Designing a minibinder against cysteine synthase B

The surface that the binder covered on bacterial cysteine synthase B consisted mainly of two beta strands, with neighbouring loops and helices. Strands offer backbone groups for hydrogen bonding, and side chains for a partner to nestle against.

Target sequence: MKFDNVLQTVGRTPVVRLNSFTGYLAHELWVKLESFNPAGSVKDRPALNMIEDAEQRGTLNPGDTIIEPTSGNTGIGLAMVAAVKGYRAIFVMSEDMSVERKQILLAYGAELVLTPADKGTVGAIEEARRLSEEKGYFFVGQHYNPANPAAHEITANEIYEDFGEKLDAIVCTTGTGGTISGLSTHLKTGFPI

Starting binder, 63 residues: ELVVVARNAEVEDRGDDAVTYRVPGLLITLRKDGTLYVYEEDDPRPVRIPNLDEDTIYVIRRR

A model of the two together, with the target as the first chain:
């Protein structure tokens, strides 16, 4: 299968049956491997969706700069998306964050703004806000951006395509679970949290 | 944090270090240490999955 760019490989992650632990059960256990996303985590899905939502809304335009206070996997996903789409990406984080995480972001061509360790996460958020307001950068805002949890509409559809109505239970992160549960209710497959 | 999503799930027990969910045909226990136990109804032998991973979605279905 051929793709025009790596972002087209986000999602559609494989499901694998666990055979070694389940031979005596009437149920099957499967794992959906979100580590197979191109930047290595489930966070690639919301990273892509938040940027594409902003493009659709007209709040992010070609060549713009994005900014996000993050040192985690969402930042890595955003750095990949920005590199492919041609956005300048700035990540604001406490100076005491791991060297490895900083190096991954820099390898994607992102810029880092380090804030004093004694100001913690709040300091990184405040500095990202200040730079966004001063320079007109697009503040991604993962913690309040509705496109973050909405990314998992696709995740839920993938699961339903693979398993249909024979799903009994899913174990996942709270954010993913809330989105999947809401979509299941809407699609009449019903997976309440 | 991990959670169980299931049709008609009920919390059967909420302890200091684990939550047990009742779903049709199953009991599912999530421990704070990152271990998952899956019990079939009336069978005391669970499937044990240690070291749950946030980049893995665990799916349970009837054969």
């Amino acid at each position: 299968m051929k793709f025009d760019n790596v972002l087209q490989t986000v999602g559609r992650t494989p499901v694998v049956r666990l055979n070694s632990f389940t031979g005596y059960l009437a149920h099957e256990l499967w794992v959906k491997l979100e580590s197979f996303n191109p930047a290595g985590s489930v966070k690639d899905r919301p990273a892509l969706n938040m940027i594409e939502d902003a493009e659709q809304r007209g709040t992010l335009n070609p060549g713009d700069t994005i900014i996000e206070p993050t040192s985690g996997n969402t930042g890595i996903g955003l750095a990949m998306v920005a590199a492919v789409k041609g956005y300048r990406a700035i990540f604001v984080m406490s100076e005491d964050m791991s060297v490895e995480r900083k190096q991954i972001l820099l390898a994607y061509g992102a810029e880092l703004v380090l804030t004093p360790a004694d100001k913690g996460t709040v300091g990184a958020i405040e500095e990202a806000r200040r730079l966004s307001e001063e320079k007109g950068y697009f503040f991604v805002g993962q913690h309040y951006n509705p496109a973050n949890p909405a990314a998992h509409e696709i995740t839920a559809n993938e699961i339903y395509e693979d398993f249909g109505e024979k799903l009994d239970a899913i174990v996942c992160t709270t954010g993913t679970g809330g989105t999947i549960s809401g979509l299941s209710t809407h699609l009449k497959t019903g997976f309440p949290i | 944090e991990l959670v169980v999503v299931a049709r008609n799930a009920e919390v059967e027990d909420r302890g200091d270090d684990a939550v047990t969910y009742r779903v049709p045909g199953l009991l599912i226990t999530l421990r704070k240490d990152g271990t998952l136990y899956v019990y079939e109804e009336d069978d005391p032998r669970p499937v044990r999955i240690p070291n749950l991973d946030e980049d893995t979605i665990y799916v349970i279905r009837r054969r």

All structures and binding outcomes here were computed, not measured. At the start, the binder's last strand paired with target Glu28 to Lys32 on one side and Asp168 to Val171 on the other, while its first strand paired with target Ile170 to Cys172. Each trial introduced mutations into the baseline, the best binder up to that point.

Trial 1 made the mutation V3A in the binder's first strand, where Val3 touched target Thr174 and hydrogen-bonded to the backbone of Cys172. Under V3A, predicted affinity went down. Alanine kept the backbone bond and met target Ile180, but the Thr174 contact disappeared. The smaller side chain probably left this stretch less well supported, at least in this sequence context.

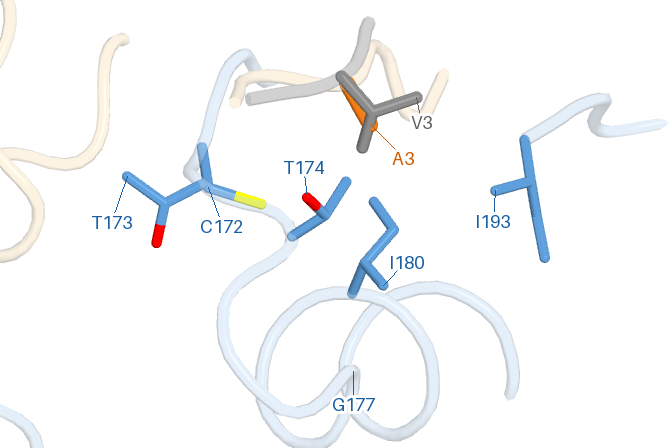
V3A near target Cys172, Thr174 and Ile180, with the old side chain in gray, the new one in orange and target residues in blue. The close-ups each come from a single predicted structure, whose polar contacts are dashed; some don't hold up in repeat predictions, and the text doesn't count them.

Trial 2 combined E1S, V4A, R45E and R63E. Binder Glu1 bonded to the backbone of target Thr174, Val4 grazed Val171, Arg45 lay against Tyr24, and Arg63 engaged Leu25 through Glu28. Once this variant was considered, binding was expected to fall far below the baseline. Binder Glu45 found no lasting partner, and Glu63 lost the arginine's hydrogen bonds while sitting beside target Glu28. The charge reversals were plausible causes, though neither was isolated.

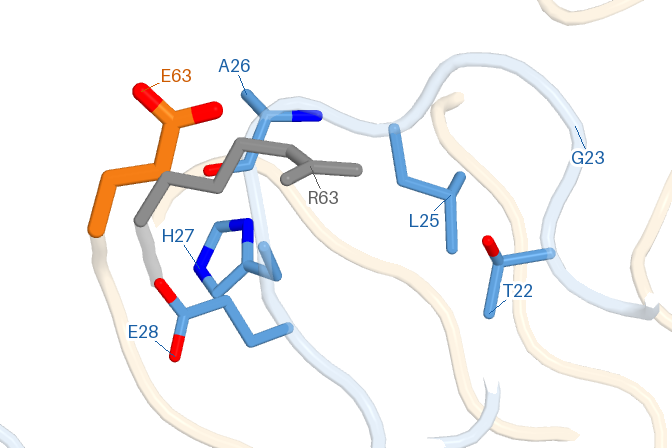
R63E beside target Leu25, Ala26, His27 and Glu28.

Trial 3 tried A6F, N8R, E40R and D55L. Binder Ala6 touched target Ala169, Asn8 had no regular partner, Glu40 hydrogen-bonded to Ala26 and His27, and Asp55 to Glu34, Ser35 and Val42. Were the binder to take on these mutations, the predicted result would be a large loss of binding. The complex could not be modelled reliably, so there were no new contacts to explain it.

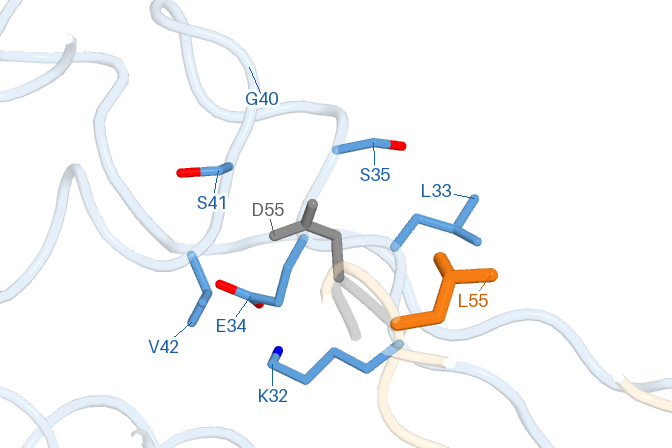
D55L near target Glu34, Ser35, Ser41 and Val42.

Trial 4 made D55R alone, in the loop before the last strand. Binder Asp55 lay against target Glu34, Ser35 and Ser41 and bonded to the backbone of Val42. By the model's reckoning, the variant was a stronger binder, and it became the baseline. Arginine kept the backbone bonds to target Glu34 and Ser35, while binder Glu54 took over bonding to Val42. Replacing a negative charge with a positive one near an acidic residue may have helped, although no salt bridge appeared at Arg55.

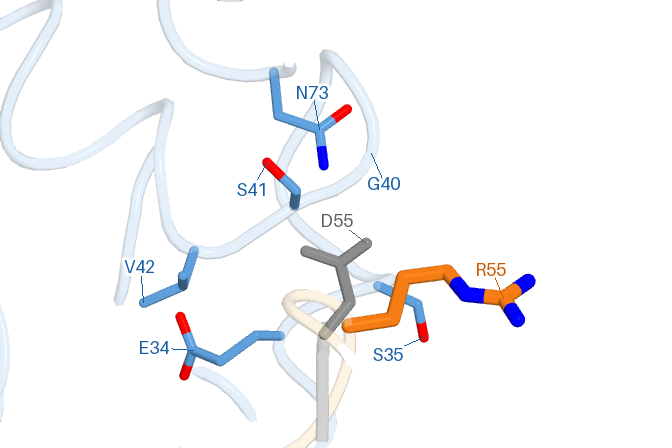
D55R near target Glu34, Ser35, Val42 and Asn73.

Trial 5 combined E1L, V5R, A6T and L30F. Binder Glu1 bonded to target Thr174, Ala6 touched Ala169, and Leu30 brushed Val171. Binder Val5 paired with target Ile170 and rested against Ile180 and Phe191. The thing to note here was a sharp weakening of predicted affinity. Binder Arg5 only skimmed target Phe191 and Pro192, Val4 took over the pairing with Ile170, and Val3 lost Cys172. The strand had apparently slipped, perhaps because a charge suited that hydrophobic patch poorly.

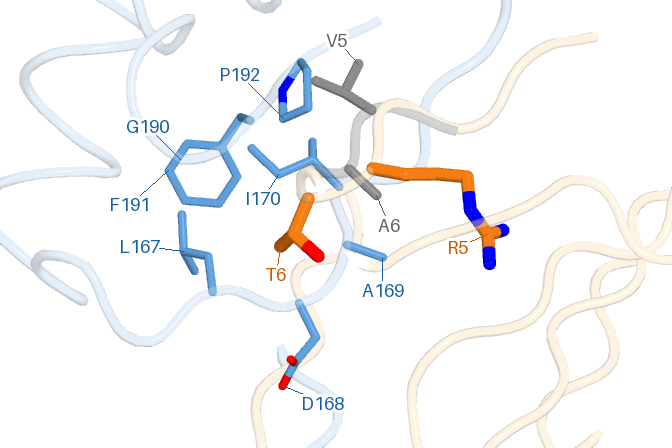
A6T and V5R near target Asp168, Ile170, Phe191 and Pro192.

Trial 6 introduced E1G, V5L, Y58I and V59F. Binder Glu1 bonded to target Thr174, Val5 touched Ile180 and Phe191, Tyr58 lay against Leu18, Leu29 and Val31, and Val59 against Phe163. Under these mutations, modelled affinity went up, and all were carried into the baseline. Binder Leu5 now also reached target Leu183 and Ile193, while Phe59 spread across Trp30, Lys32, Ile159, Phe163, Leu167 and Ile170. Binder Gly1 added a hydrogen bond to target Thr174, and Ile58 retained Val31. Fuller burial of hydrophobic surface was the likely benefit, but no single mutation could be credited.

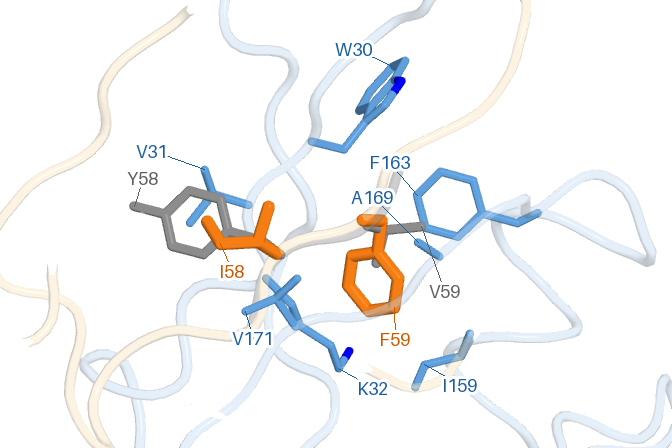
V59F and Y58I among target Trp30, Val31, Ile159, Phe163 and Val171.

Trial 7 made R63Q at the binder's C-terminus, where Arg63 bonded to the backbones of target Thr22, Leu25 and Ala26 and touched His27 and Glu28. Once this variant was considered, binding was expected to stay about level, and the baseline stood. Glutamine kept the backbone bond to target Ala26 but lost those to Thr22 and Leu25. Those bonds probably added little, since water competes well for polar groups at a chain end.

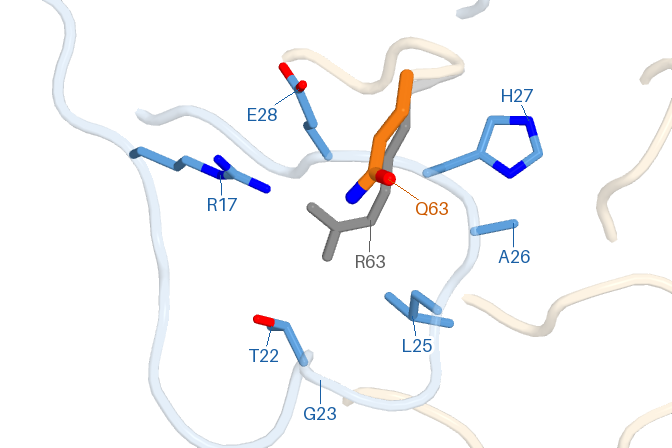
R63Q near target Thr22, Leu25, Ala26 and Glu28.

Trial 8 made L26K in the binder's fourth strand, where Leu26 leaned on target His27. Were the binder to adopt it, a large loss of binding would be predicted. Lysine kept that contact and even formed a salt bridge with target Asp168, so the contacts did not explain the drop. Possibly leucine supported the binder's own fold, or shielding the new charge from water cost more than the bridge returned.

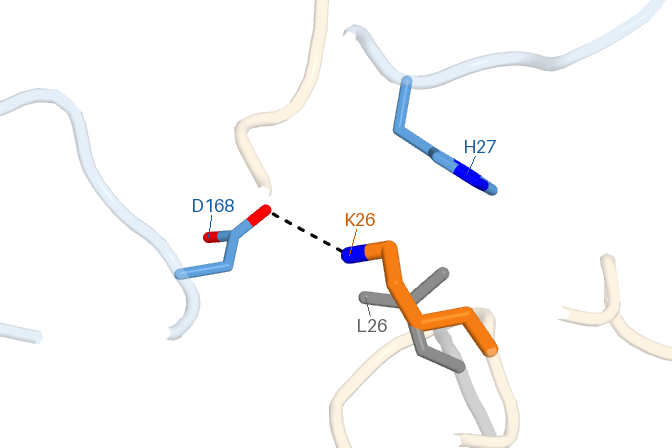
L26K with target His27 and Asp168.

Trial 9 combined L36I, V47L, E54V and R61N. Binder Leu36 touched target Val171, and Val47 met Phe21, Leu25 and Leu29. Binder Glu54 and Arg61 formed salt bridges with target Lys43 and Glu28, respectively. By the model's reckoning, this was a far weaker binder. Both bridges vanished, the binder shifted, and its Arg55 lost the backbone bonds to target Glu34 and Ser35. The charged pairs may have held the last strand in place from either end.

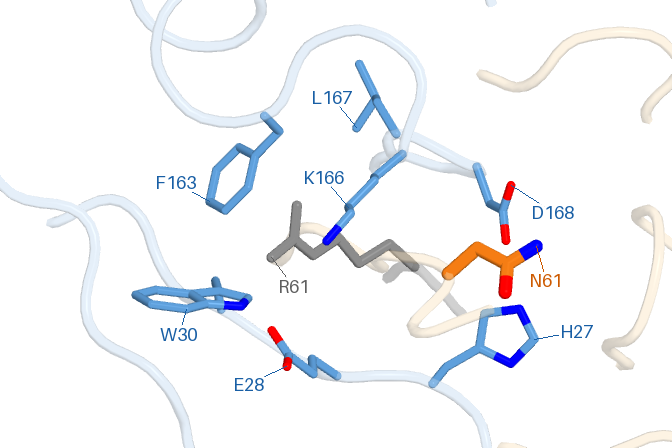
R61N near target Glu28, Phe163, Lys166 and Asp168.

Trial 10 tried A6S, L26I, F59L and I60Y. Binder Ala6 touched target Ala169, Leu26 touched His27, Phe59 filled the pocket by Trp30 and Phe163, and Ile60 met His27, Leu29 and Ala169. Note that predicted affinity weakened. Binder Leu59 no longer lay against the side chains of target Trp30 and Lys32, Tyr60 gave up Leu29, and Ile26 drew back from His27. Looser packing probably outweighed a new bond from binder Ser6 to target Asp168.

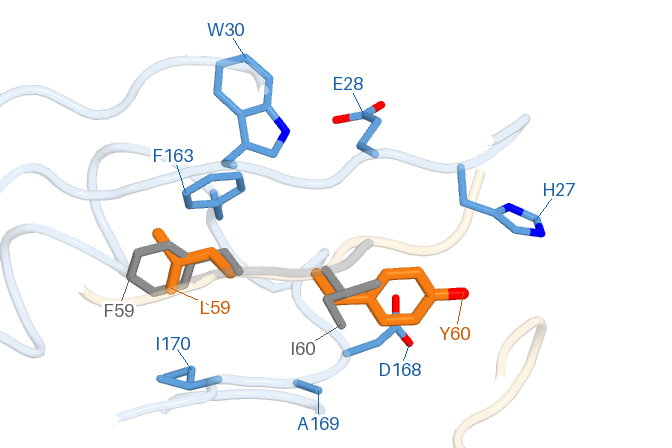
F59L and I60Y near target His27, Trp30, Phe163 and Ala169.

Trial 11 introduced L2K, V4E, L5M and I60V. Binder Leu2 touched target Thr173, Val4 touched Val171, Leu5 occupied the patch by Ile180 and Phe191, and Ile60 met His27, Leu29 and Ala169. Under these mutations, computed affinity went down steeply. Binder Val60 kept the isoleucine's contacts, but Lys2, Glu4 and Met5 made only glancing ones, and residue 5 lost its pairing with target Ile170. The new charges may have loosened the first strand from a largely nonpolar surface.

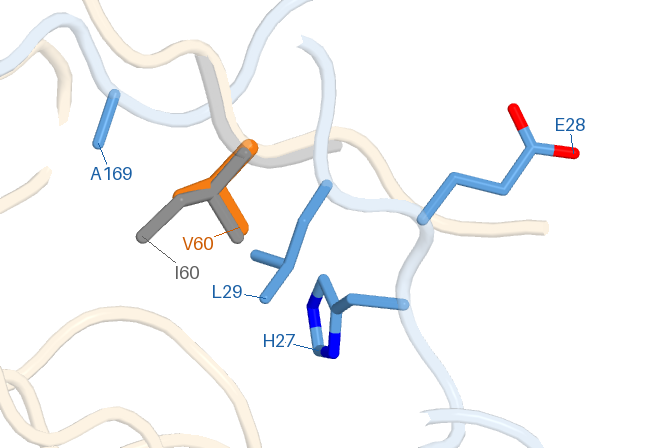
I60V near target His27, Leu29 and Ala169.

Trial 12 combined G1T, G25Y and V47M. Binder Gly1 hydrogen-bonded to target Thr174, Gly25 grazed His27, and Val47 met Phe21, Leu25 and Leu29. Once this variant was considered, binding was expected to decrease. Binder Thr1 bonded less fully to target Thr174, while Tyr25 and Met47 gained no partners. These small differences explained little, though glycine's flexibility may have suited the loops.

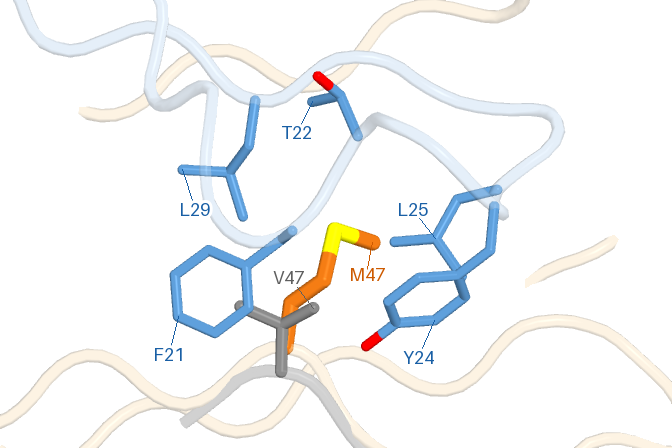
V47M near target Phe21, Leu25 and Leu29.

Trial 13 tried V23T, F59Y and R63Q. Binder Val23 brushed target Asp168, Phe59 sat among Trp30, Ile159 and Phe163, and Arg63 bonded to Thr22, Leu25 and Ala26. Were the binder to take these on, the modelled result would be a large loss of binding. Binder Tyr59 kept the ring's contacts and added target Val15, Thr23 lost touch, and Gln63 behaved as before. Since R63Q alone had been about neutral, suspicion fell on a hydroxyl buried in the pocket, or on Thr23 disturbing the binder's fold.

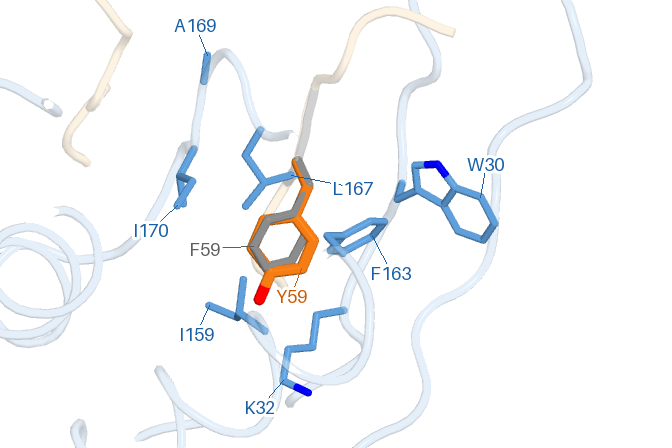
F59Y among target Trp30, Ile159, Phe163, Leu167 and Ile170.

Trial 14 combined V3A, V4L and D43E. Binder Val3 touched target Cys172, Thr174 and Ile180, Val4 touched Val171, and Asp43 just reached Tyr24. By the model's reckoning, the variant was a stronger binder, and it became the baseline. Binder Glu43 settled against target Tyr24 and Arg63 gained a salt bridge with Glu28, while Ala3 kept its pairing with Cys172 and Leu4 made only light contact. V3A alone had lowered predicted affinity in the starting binder, so either its effect depended on context or its companions outweighed it.

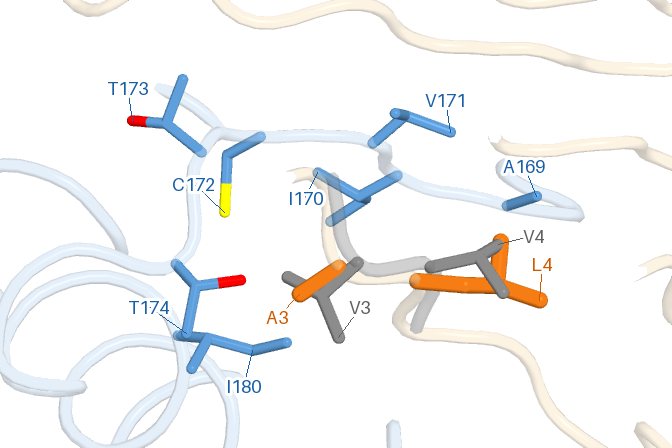
V3A and V4L along target Ile170, Val171, Cys172 and Ile180.

Trial 15 introduced L52W, R55V and F59N. Binder Leu52 skimmed target Val171 and Thr173, Arg55 bonded to Glu34 and Ser35, and Phe59 paired with Trp30 and filled the adjoining pocket. Predicted affinity, it should be noted, weakened greatly. Binder Trp52 reached target Leu18 and Val31, but Val55 now paired with Lys32 and Asn59 with Glu28, and Glu54 lost its salt bridge to Lys43. The strand had slid out of register, perhaps for want of a hydrophobic anchor.

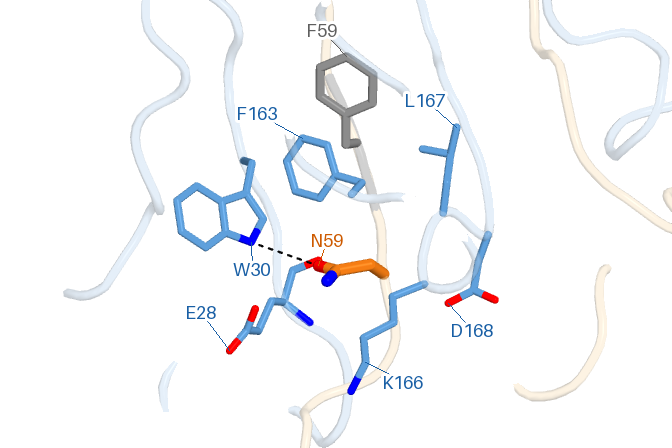
F59N near target Glu28, Trp30 and Phe163, with the old binder laid onto the new pose.

Trial 16 combined L26S, I57E and F59I. Binder Leu26 touched target His27, Ile57 lay against Glu34 and Cys172, and Phe59 occupied its pocket. Under these mutations, expected affinity went down. Binder Ser26 hydrogen-bonded to target His27, but Glu40 lost its hold there. Binder Glu57 came close to target Glu34, and Ile59 reached only Phe163 within the pocket. Charge repulsion and an underfilled pocket probably both contributed.

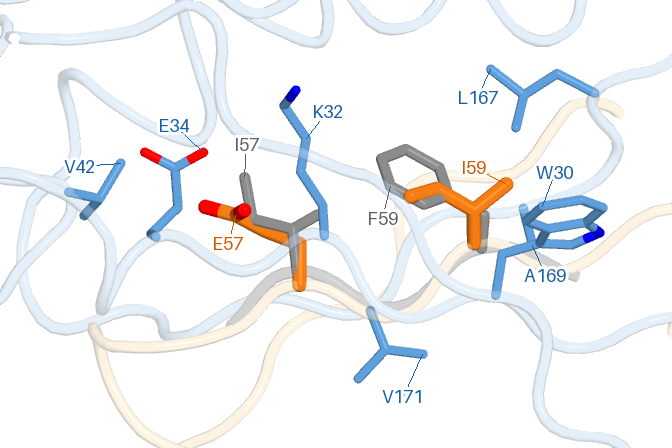
F59I and I57E near target Trp30, Lys32, Glu34 and Leu167.

The best design overall came from trial 14 and carried E1G, V3A, V4L, V5L, D43E, D55R, Y58I and V59F. It was predicted to bind far better than the starting binder, with a confidently modelled interface.

Final sequence: GLALLARNAEVEDRGDDAVTYRVPGLLITLRKDGTLYVYEEDEPRPVRIPNLDERTIIFIRRR

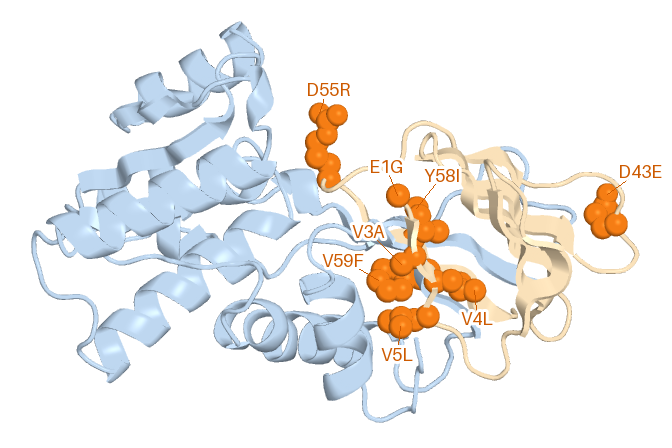
The whole final complex, with the target in pale blue, the binder in pale orange and side chains that differ from the start as orange spheres.

For this target, the predictions favored a binder whose first and last strands stayed paired in register with the target's, anchored by hydrophobic side chains. They favored phenylalanine at binder position 59, in the pocket of target Trp30, Ile159, Phe163, Leu167 and Ile170, and leucine at position 5, against Ile180, Leu183, Phe191 and Ile193. Both preferences rested on grouped mutations. Single mutations supported leucine over lysine at binder position 26 and arginine over aspartate at 55, while position 63 tolerated glutamine.

The favored designs also kept isoleucines at binder positions 57 and 60, Glu40 bonded to target His27, and salt bridges from binder Glu54 and Arg61 to target Lys43 and Glu28. The predictions argued against charges at binder positions 2, 4 and 5, acidic side chains beside target Glu28 or Glu34, and smaller or more polar replacements for binder Phe59.